# Reading a minibinder interface on a Chloroflexota ATP-binding protein

The target was an ATP-binding protein from Chloroflexota, possibly a single domain of it: MPGNLRGQLEEARRRREVEQREFERQQAALHNGDIARGVHQRILIVGPCASGKSALVEALRQQGYNAHSAAQEHSHVKTMWLMNKPSHLIYLEVGIEAIKRRRNISWGAEYLQEENLRLAHARVHADCIINTDNLTPEQVVARALTFLHEAGLRE

The starting design was an 89-residue minibinder: MIRYDIEELLAALRKYLAELKRELDEAPEYDDDLEDQYNFVENIAEIIEDGEAEYFLNEDEWEDLAIDMAEITADNEELQDQFIEVFLQ

Predicted starting complex, target first:
């Protein structure tokens, strides 16, 4: 009885459709910050050079969060940060005067503007924006923790 | 973008990361250009190692990423040629 090919093809198509919807649901949940606990949630930090991304990542990791940074400021692919599959996105802002106080840099405001352009897509989608100009590293960490606790994430 | 080519690129990226790490460890003082190189390449290697990068980027975006990588690895002509062979053919 060889008459089952149409059913097999329809079942295969249904499986692919189910797999596609599941993938899309998973991506939406990661982006929208659905139900999660800190260690299993990928928290992504972005911002221009000298914004303090590495320090914040390390501090959050010490608190038990699955924190990472992305080098979005160096990429012309505006959506590169999404390839990190974050559940939550924290954006660190910094102005040129604050950078000059922190680092002996060879570049100026025009280069920072270029980095900000590369970061624009991430900034629009950030779940939390922290302006670091007049904050100590500890104050930046406190702001990030407040956000994460309000989002239902903890160590 | 062919998954086989991505695996060869990952191997090249890991080799380059090891070289950058050695240079960072041996640097007599902080070198933010070298740190930026390391961080960018490491981030790209992590994304490629995930194995799903092809689902997030179209051909034009892969070309742009390859250009980004060529710019950040301008100090390594052999690696730059490898990027060009993989991404710009």
């Amino acid at each position: 009885m060889p008459g089952n090919l149409r059913g097999q093809l329809e079942e295969a198509r249904r499986r692919r459709e189910v797999e596609q919807r599941e993938f899309e649901r998973q991506q939406a949940a990661l982006h929208n910050g659905d139900i999660a606990r800190g260690v299993h949630q990928r928290i992504l930090i972005v911002g221009p050079c000298a914004s303090g991304k590495s320090a914040l990542v390390e501090a959050l990791r010490q608190q038990g969060y699955n924190a990472h940074s992305a080098a979005q400021e160096h990429s012309h692919v505006k959506t590169m940060w999404l390839m990190n599959k974050p559940s939550h996105l924290i954006y660190l802002e910094v102005g040129i005067e604050a950078i000059k106080r922190r680092r002996n840099i060879s570049w100026g405001a025009e280069y920072l503007q270029e980095e900000n352009l590369r970061l624009a897509h991430a900034r629009v989608h950030a779940d939390c924006i922290i302006n670091t100009d007049n904050l100590t590293p500890e104050q930046v960490v406190a702001r990030a923790l407040t956000f994460l606790h309000e989002a239902g994430l903890r160590e | 973008m062919i998954r086989y080519d991505i695996e060869e690129l990952l191997a090249a990226l890991r080799k380059y990361l090891a070289e950058l790490k050695r240079e960072l460890d041996e640097a007599p003082e902080y070198d933010d250009d070298l740190e930026d190189q390391y961080n960018f390449v490491e981030n790209i290697a992590e994304i490629i190692e995930d194995g799903e990068a092809e689902y997030f980027l179209n051909e034009d975006e892969w070309e742009d990423l390859a250009i980004d990588m060529a710019e950040i690895t301008a100090d390594n002509e052999e690696l730059q040629d490898q990027f060009i062979e993989v991404f710009l053919q």

The site centred on the target's loop from Ser69 to Val77 and the adjoining Met80, Met83, Asn84 and Lys85, with Arg103 at one edge. The binder faced it with its second and third helices and the loop between them. All structures and binding verdicts here were predictions from modelled interfaces, not measurements.

Every change was made in the binder, and each mutant was compared with the running best, initially the starting design.

## The second and third helices and their connecting loop

The mutant carrying p.Asn43Val and p.Glu61Gln ranked worse. In the second helix, binder Asn43 had hydrogen-bonded to target Asn84 and the Ala71 backbone, which valine's side chain cannot do. In the third, Glu61 had rested on target Val77. The mutant could not be placed reliably, so the cause remained uncertain.

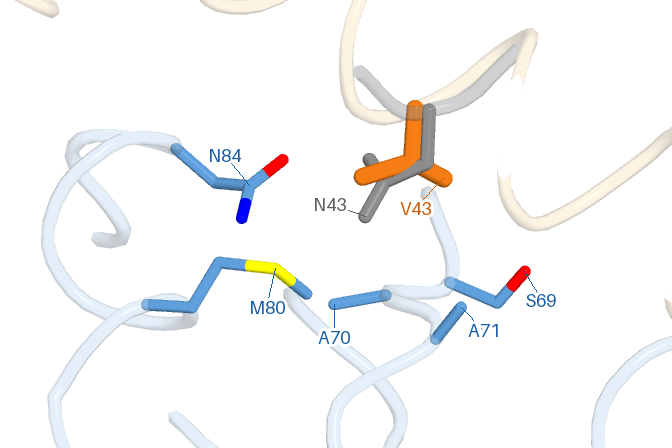
Binder p.Asn43Val near target Ala70, Ala71 and Asn84, with the old side chain gray, the new one orange and target residues blue. The close-ups each come from a single predicted structure, whose polar contacts are dashed; the text counts only contacts that most of the models share.

With p.Asp50Glu and p.Phe56Gln, predicted affinity held level. Binder Asp50 had formed a salt bridge with target Lys85, and Phe56, in the connecting loop, had lain against Met83 and Lys85. In a shifted pose, Glu50 only grazed Met83 and Gln56 found no lasting partner. Neither original contact seemed indispensable at this stage.

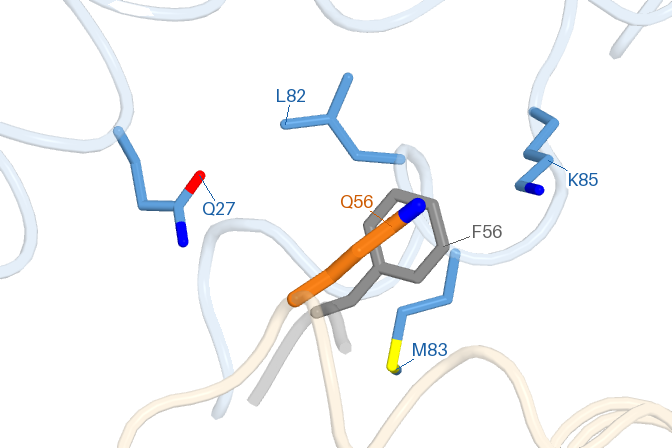
Binder p.Phe56Gln with target Leu82, Met83 and Lys85.

Combining p.Ile47Val and p.Asp68Glu also left the ranking about the same. Binder Val47 kept isoleucine's contact with target Met83 and added Asn84. Glu68 lost aspartate's contacts with the target His76 side chain but still hydrogen-bonded to Ser75 and the His76 backbone. Preserving a branched hydrocarbon and a carboxylate probably made these changes tolerable.

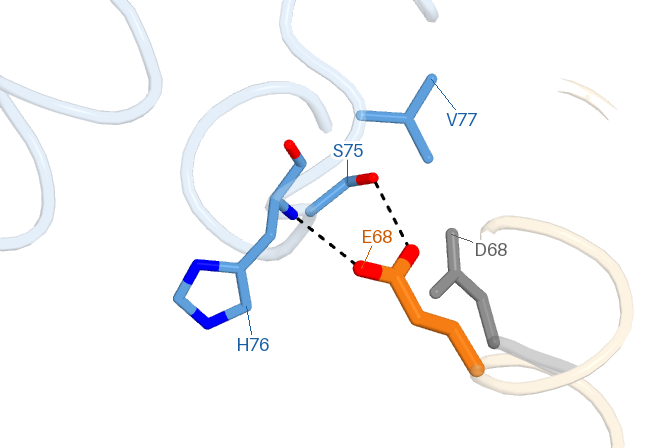
Binder p.Asp68Glu beside target Ser75, His76 and Val77.

The pair p.Asn39Asp and p.Ile47Met was predicted to destabilize the complex. Binder Asn39 had only brushed target Ala71, while Ile47 had sat against Met83. No dependable arrangement emerged. Either the added charge or the longer, more flexible methionine could have been responsible.

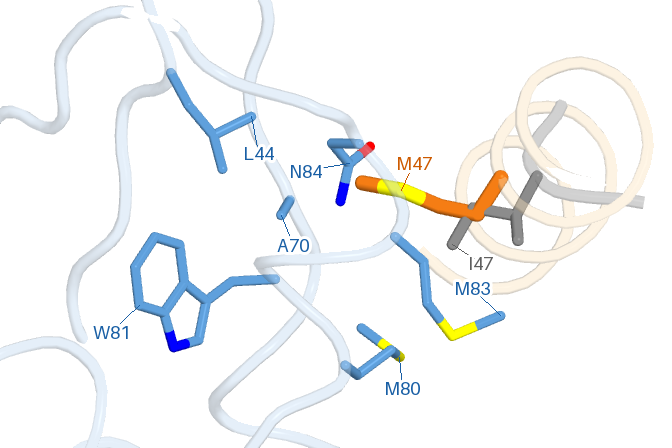
Binder p.Ile47Met among target Met80, Met83 and Asn84.

Predicted affinity fell sharply with p.Phe56Trp and p.Asp68Asn, and the binding geometry became uncertain. Tryptophan put a larger ring where binder Phe56 had met target Met83 and Lys85. Asparagine removed the charge from Asp68, the partner of target Ser75 and His76. Since glutamate had been tolerated there, the charge may have mattered, though the ring could also have been at fault.

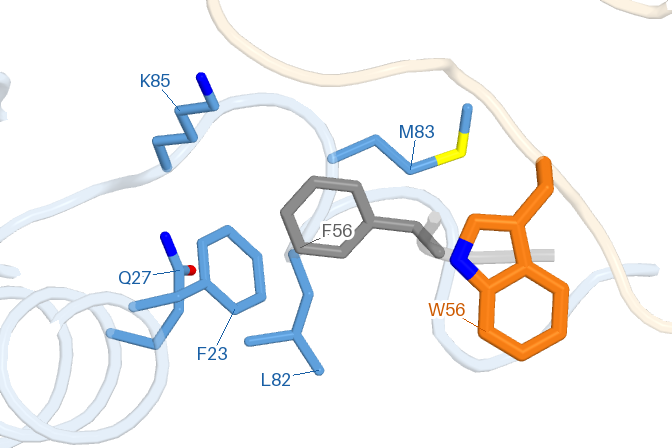
Binder p.Phe56Trp with target Phe23, Met83 and Lys85.

The mutant with p.Asp36Ala and p.Asn43Met ranked about level. Binder Ala36 touched target His74, as aspartate had. Met43 gave up asparagine's hydrogen bonds but kept target Ala70 and reached Met80, which binder Phe40 also met as the pose shifted. Nonpolar packing may have offset the lost bonds, something the shorter valine might not have managed.

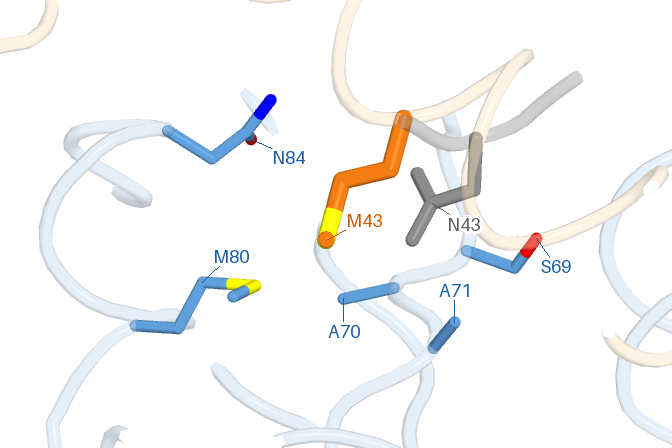
Binder p.Asn43Met near target Ala70, Met80 and Asn84.

## The faces opposite the target's histidine loop and Lys85

Together, p.Phe40Leu and p.Asp68Pro were predicted to diminish binding greatly. Binder Phe40 had covered target Ala71, His74 and Ser75, and leucine offered a smaller surface. Proline could not reproduce Asp68's hydrogen bonds and tends to disrupt helices. Both explanations were plausible, but the model gave no trustworthy placement to test them against.

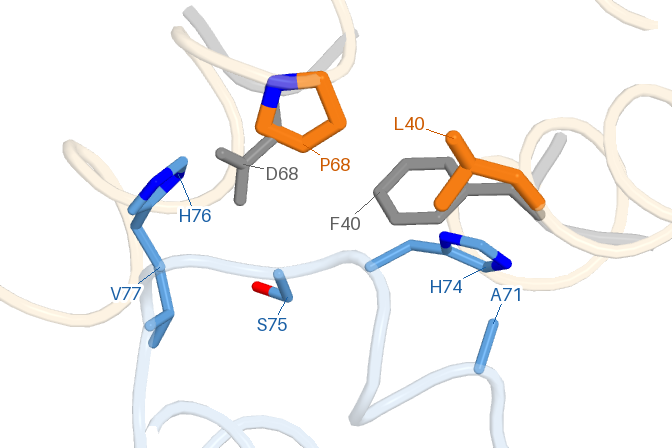
Binder p.Phe40Leu and p.Asp68Pro along target Ala71 and His74 to Val77.

The modelled interface deteriorated with p.Glu52Arg and p.Leu65Val. Binder Glu52 had formed a salt bridge with target Lys85, which arginine would be expected to repel. Valine shortened the side chain with which Leu65 had reached target Val77. The mutant's position was again unresolved, leaving both ideas as inferences.

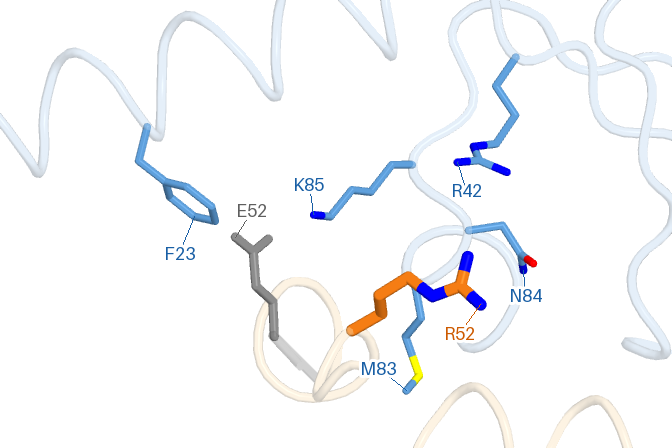
Binder p.Glu52Arg near target Arg42, Asn84 and Lys85.

Introducing p.Phe40Met and p.Glu71Ala lowered predicted affinity and yielded no reliable pose. Binder Glu71 had made only glancing contact with target His76, whereas Phe40 had lain broadly against the same loop. This second setback without the ring suggested a preference for phenylalanine, although neither replacement was tested alone.

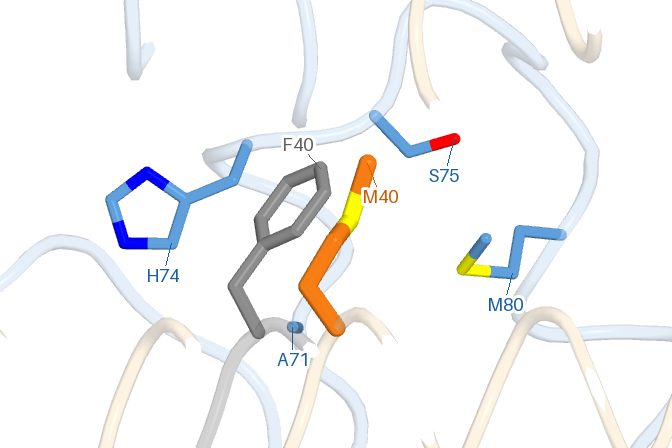
Binder p.Phe40Met with target Ala71, His74, Ser75 and Met80.

The changes p.Leu57Thr and p.Glu61Thr made little difference to predicted binding. Binder Thr57 lost leucine's contact with target Met83, and Thr61 only skimmed Val77. As the pose moved, binder Tyr55 met Met83, Ile47 met Met80 and Asp32 met Arg103, perhaps compensating. The starting design was still the running best.

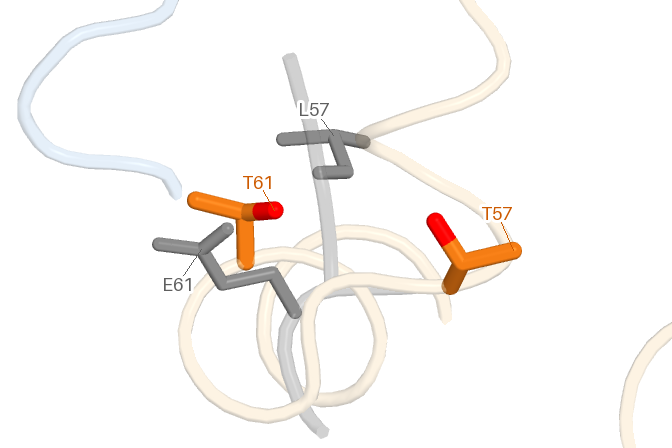
Binder p.Leu57Thr and p.Glu61Thr, with no target residue close enough to be drawn.

## The connecting loop and the interface rim

The mutant bearing p.Glu23Gln and p.Ala53Pro ranked better and became the running best. Binder position 23, in the first helix, had no persistent target contact in either form. Loop position 53 traded a light touch on target Met83 for one on Glu19. Meanwhile binder Phe40 gained target Met80, and Phe56 left Met83. Proline may have stiffened the loop, but the contacts did not clearly explain the gain.

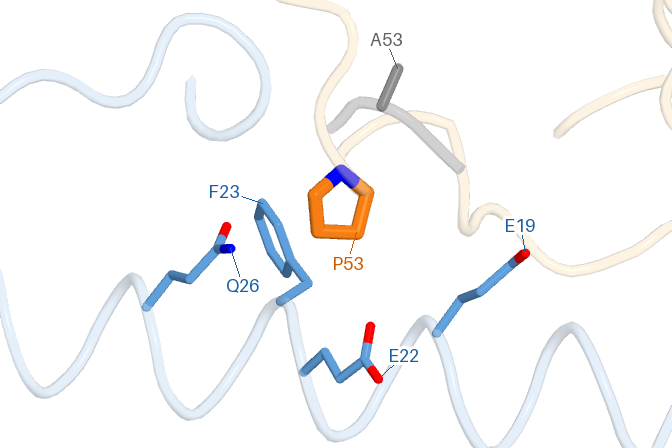
Binder p.Ala53Pro near target Glu19, Glu22 and Phe23.

Adding p.Phe56Tyr and p.Ile72Gln was predicted to boost binding greatly, and both were carried forward. Binder Phe56 had by then lain against target Gln20; in a shifted pose, Tyr56 settled on Leu82 and Met83. Gln72 lightly touched target His74, where isoleucine had lacked a steady partner. Tyrosine's ring, smaller than tryptophan's and with a hydroxyl that tolerates solvent, may have suited this nonpolar patch, though the changes shared the credit.

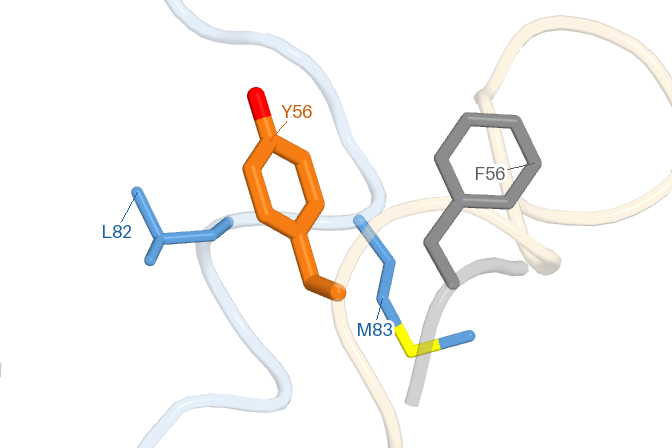
Binder p.Phe56Tyr with target Leu82 and Met83.

With p.Asp32Glu and p.Glu46Tyr, the modelled interface improved, giving a new running best. Binder Asp32 had only grazed target Arg103 and Trp107. Glu32 formed a salt bridge with Arg103, hydrogen-bonded to the Ala50 backbone and touched Cys49. Binder Tyr46 replaced glutamate's faint contacts with packing against target Arg42 and Asn84.

Longer reach at one end of the second helix and a broad ring towards the other probably helped. The pose also shifted: binder Asp50 gained a backbone hydrogen bond with target Lys85, while Asn43 lost its bond to Ala71 and Asp36 approached the like-charged target Glu73.

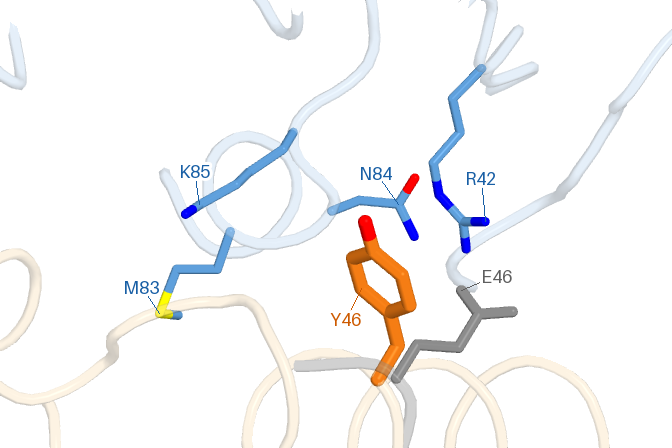
Binder p.Glu46Tyr with target Arg42, Asn84 and Lys85.

## The helix faces and flanking loops

Next, p.Asn39Leu and p.Leu57Tyr ranked far worse. Binder Leu39 kept asparagine's contact with target Ser69 and added Ser54, placing hydrocarbon against polar groups. Tyr57 lost leucine's hold on target Met83, and binder Tyr56 lost target Leu30. New salt bridges to target Lys53 and Lys85 did not compensate. Threonine had lost the Met83 contact without penalty in an earlier design, so tyrosine's bulk or the leucine at 39 seemed likelier causes.

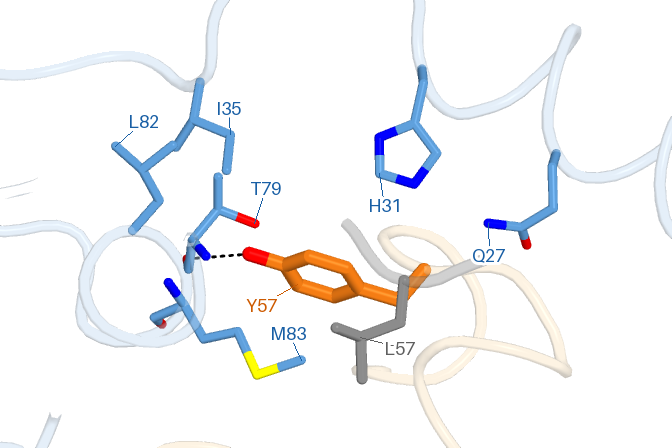
Binder p.Leu57Tyr near target His31, Leu82 and Met83.

The pair p.Glu35Gln and p.Leu65Tyr was predicted to destabilize the complex strongly. Binder Gln35 retained only a trace of glutamate's contact with target Ser54. Tyr65 left target Val77 for Met80 and Met83, while binder Phe40 lost Met80. The large ring may have competed with Phe40; taken with the valine mutant, this suggested that leucine was a suitable size.

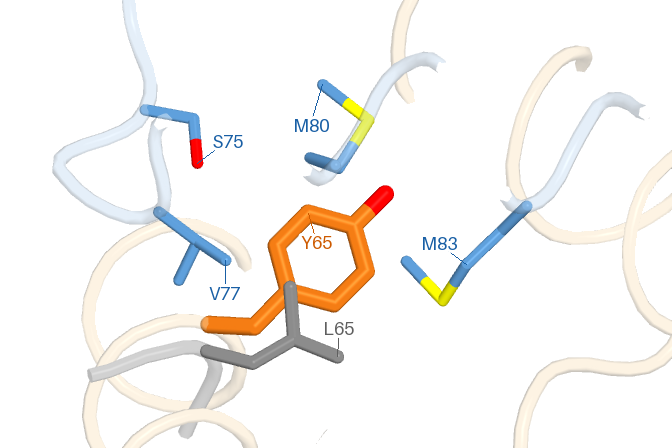
Binder p.Leu65Tyr among target Val77, Met80 and Met83.

Predicted affinity dropped steeply with p.Tyr30Pro and p.Asn58Asp. Binder Tyr30 had touched and hydrogen-bonded to target Ser54, and Asn58 had rested on Phe23. Neither new loop residue kept a steady contact. The pose shifted, and binder Asp50 and Glu52 lost their bonds with target Lys85. Loosening both flanks probably accounted for the drop.

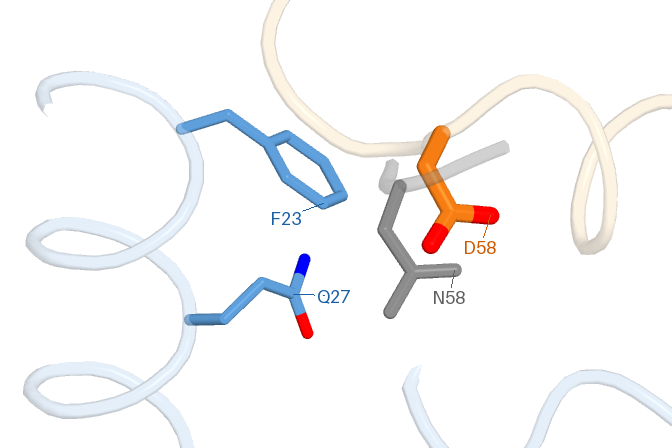
Binder p.Asn58Asp near target Phe23 and Gln27.

The changes p.Ile48Leu and p.Glu71Gln made the modelled interface deteriorate markedly. Binder position 48 had no steady target contact before or after, and position 71 still only brushed target His76. Yet binder Asp50 and Glu52 lost their bonds with target Lys85. The changed residues' own contacts did not explain this; altered packing within the binder or the lost charge was a possibility.

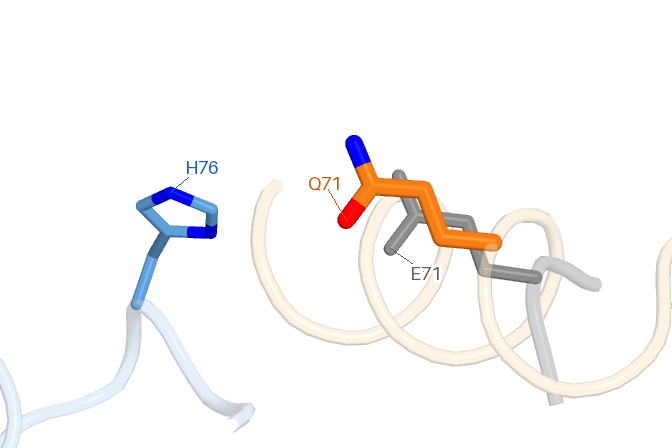
Binder p.Glu71Gln beside target His76.

The mutant with p.Asn43Asp and p.Ile67Lys ranked worse. Binder Asp43 kept target Ala70 and Asn84, added Met80, and hydrogen-bonded to His68 and the Ala71 backbone. Position 67 had no lasting target contact in either form. However, the pose shifted and binder Glu32 lost target Cys49, Ala50 and Arg103. That distant loss apparently outweighed the local gains.

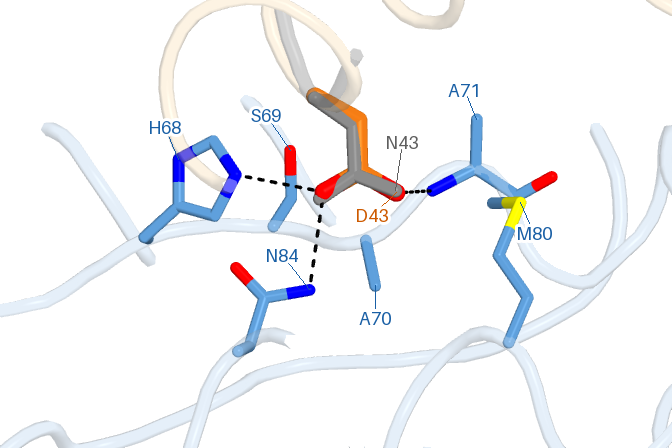
Binder p.Asn43Asp with target His68, Ala71 and Asn84.

## What the target asked of a binder

The best design overall carried p.Glu23Gln, p.Asp32Glu, p.Glu46Tyr, p.Ala53Pro, p.Phe56Tyr and p.Ile72Gln. It ranked far better than the start, and its interface was predicted with confidence: MIRYDIEELLAALRKYLAELKRQLDEAPEYDEDLEDQYNFVENIAYIIEDGEPEYYLNEDEWEDLAIDMAEQTADNEELQDQFIEVFLQ

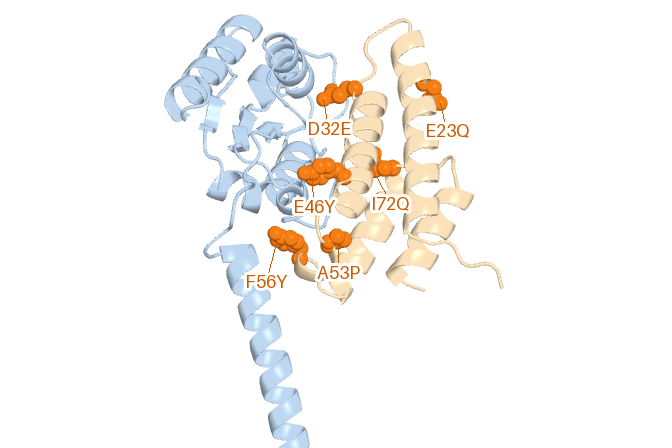
The whole final complex, with the target pale blue, the binder pale orange and side chains differing from the start as orange spheres.

Because changes came in pairs, each preference remained an inference. At the centre, the predictions favored binder Phe40 against target Ala71 and Met80, a branched hydrocarbon at 47 against Met83, and Leu65 against Val77. Binder Asn43 bonded to target Asn84, though methionine was tolerated.

Around this centre, they favored binder Tyr46 against target Arg42 and Asn84, Tyr56 against Leu30 and Met83, and Tyr30 at Ser54. They also favored acidic binder residues at 32 for target Arg103, at 52 for Lys85, and at 68 for Ser75 and His76.

The predictions argued against removing the binder's ring at 40 or its charge at 68 or 71, reversing the charge at 52, and placing tryptophan at 56 or tyrosine at 57 or 65. Above all, they favored keeping both ends of the second helix engaged, with target Arg103 and Lys85, over adding local contacts at the expense of either.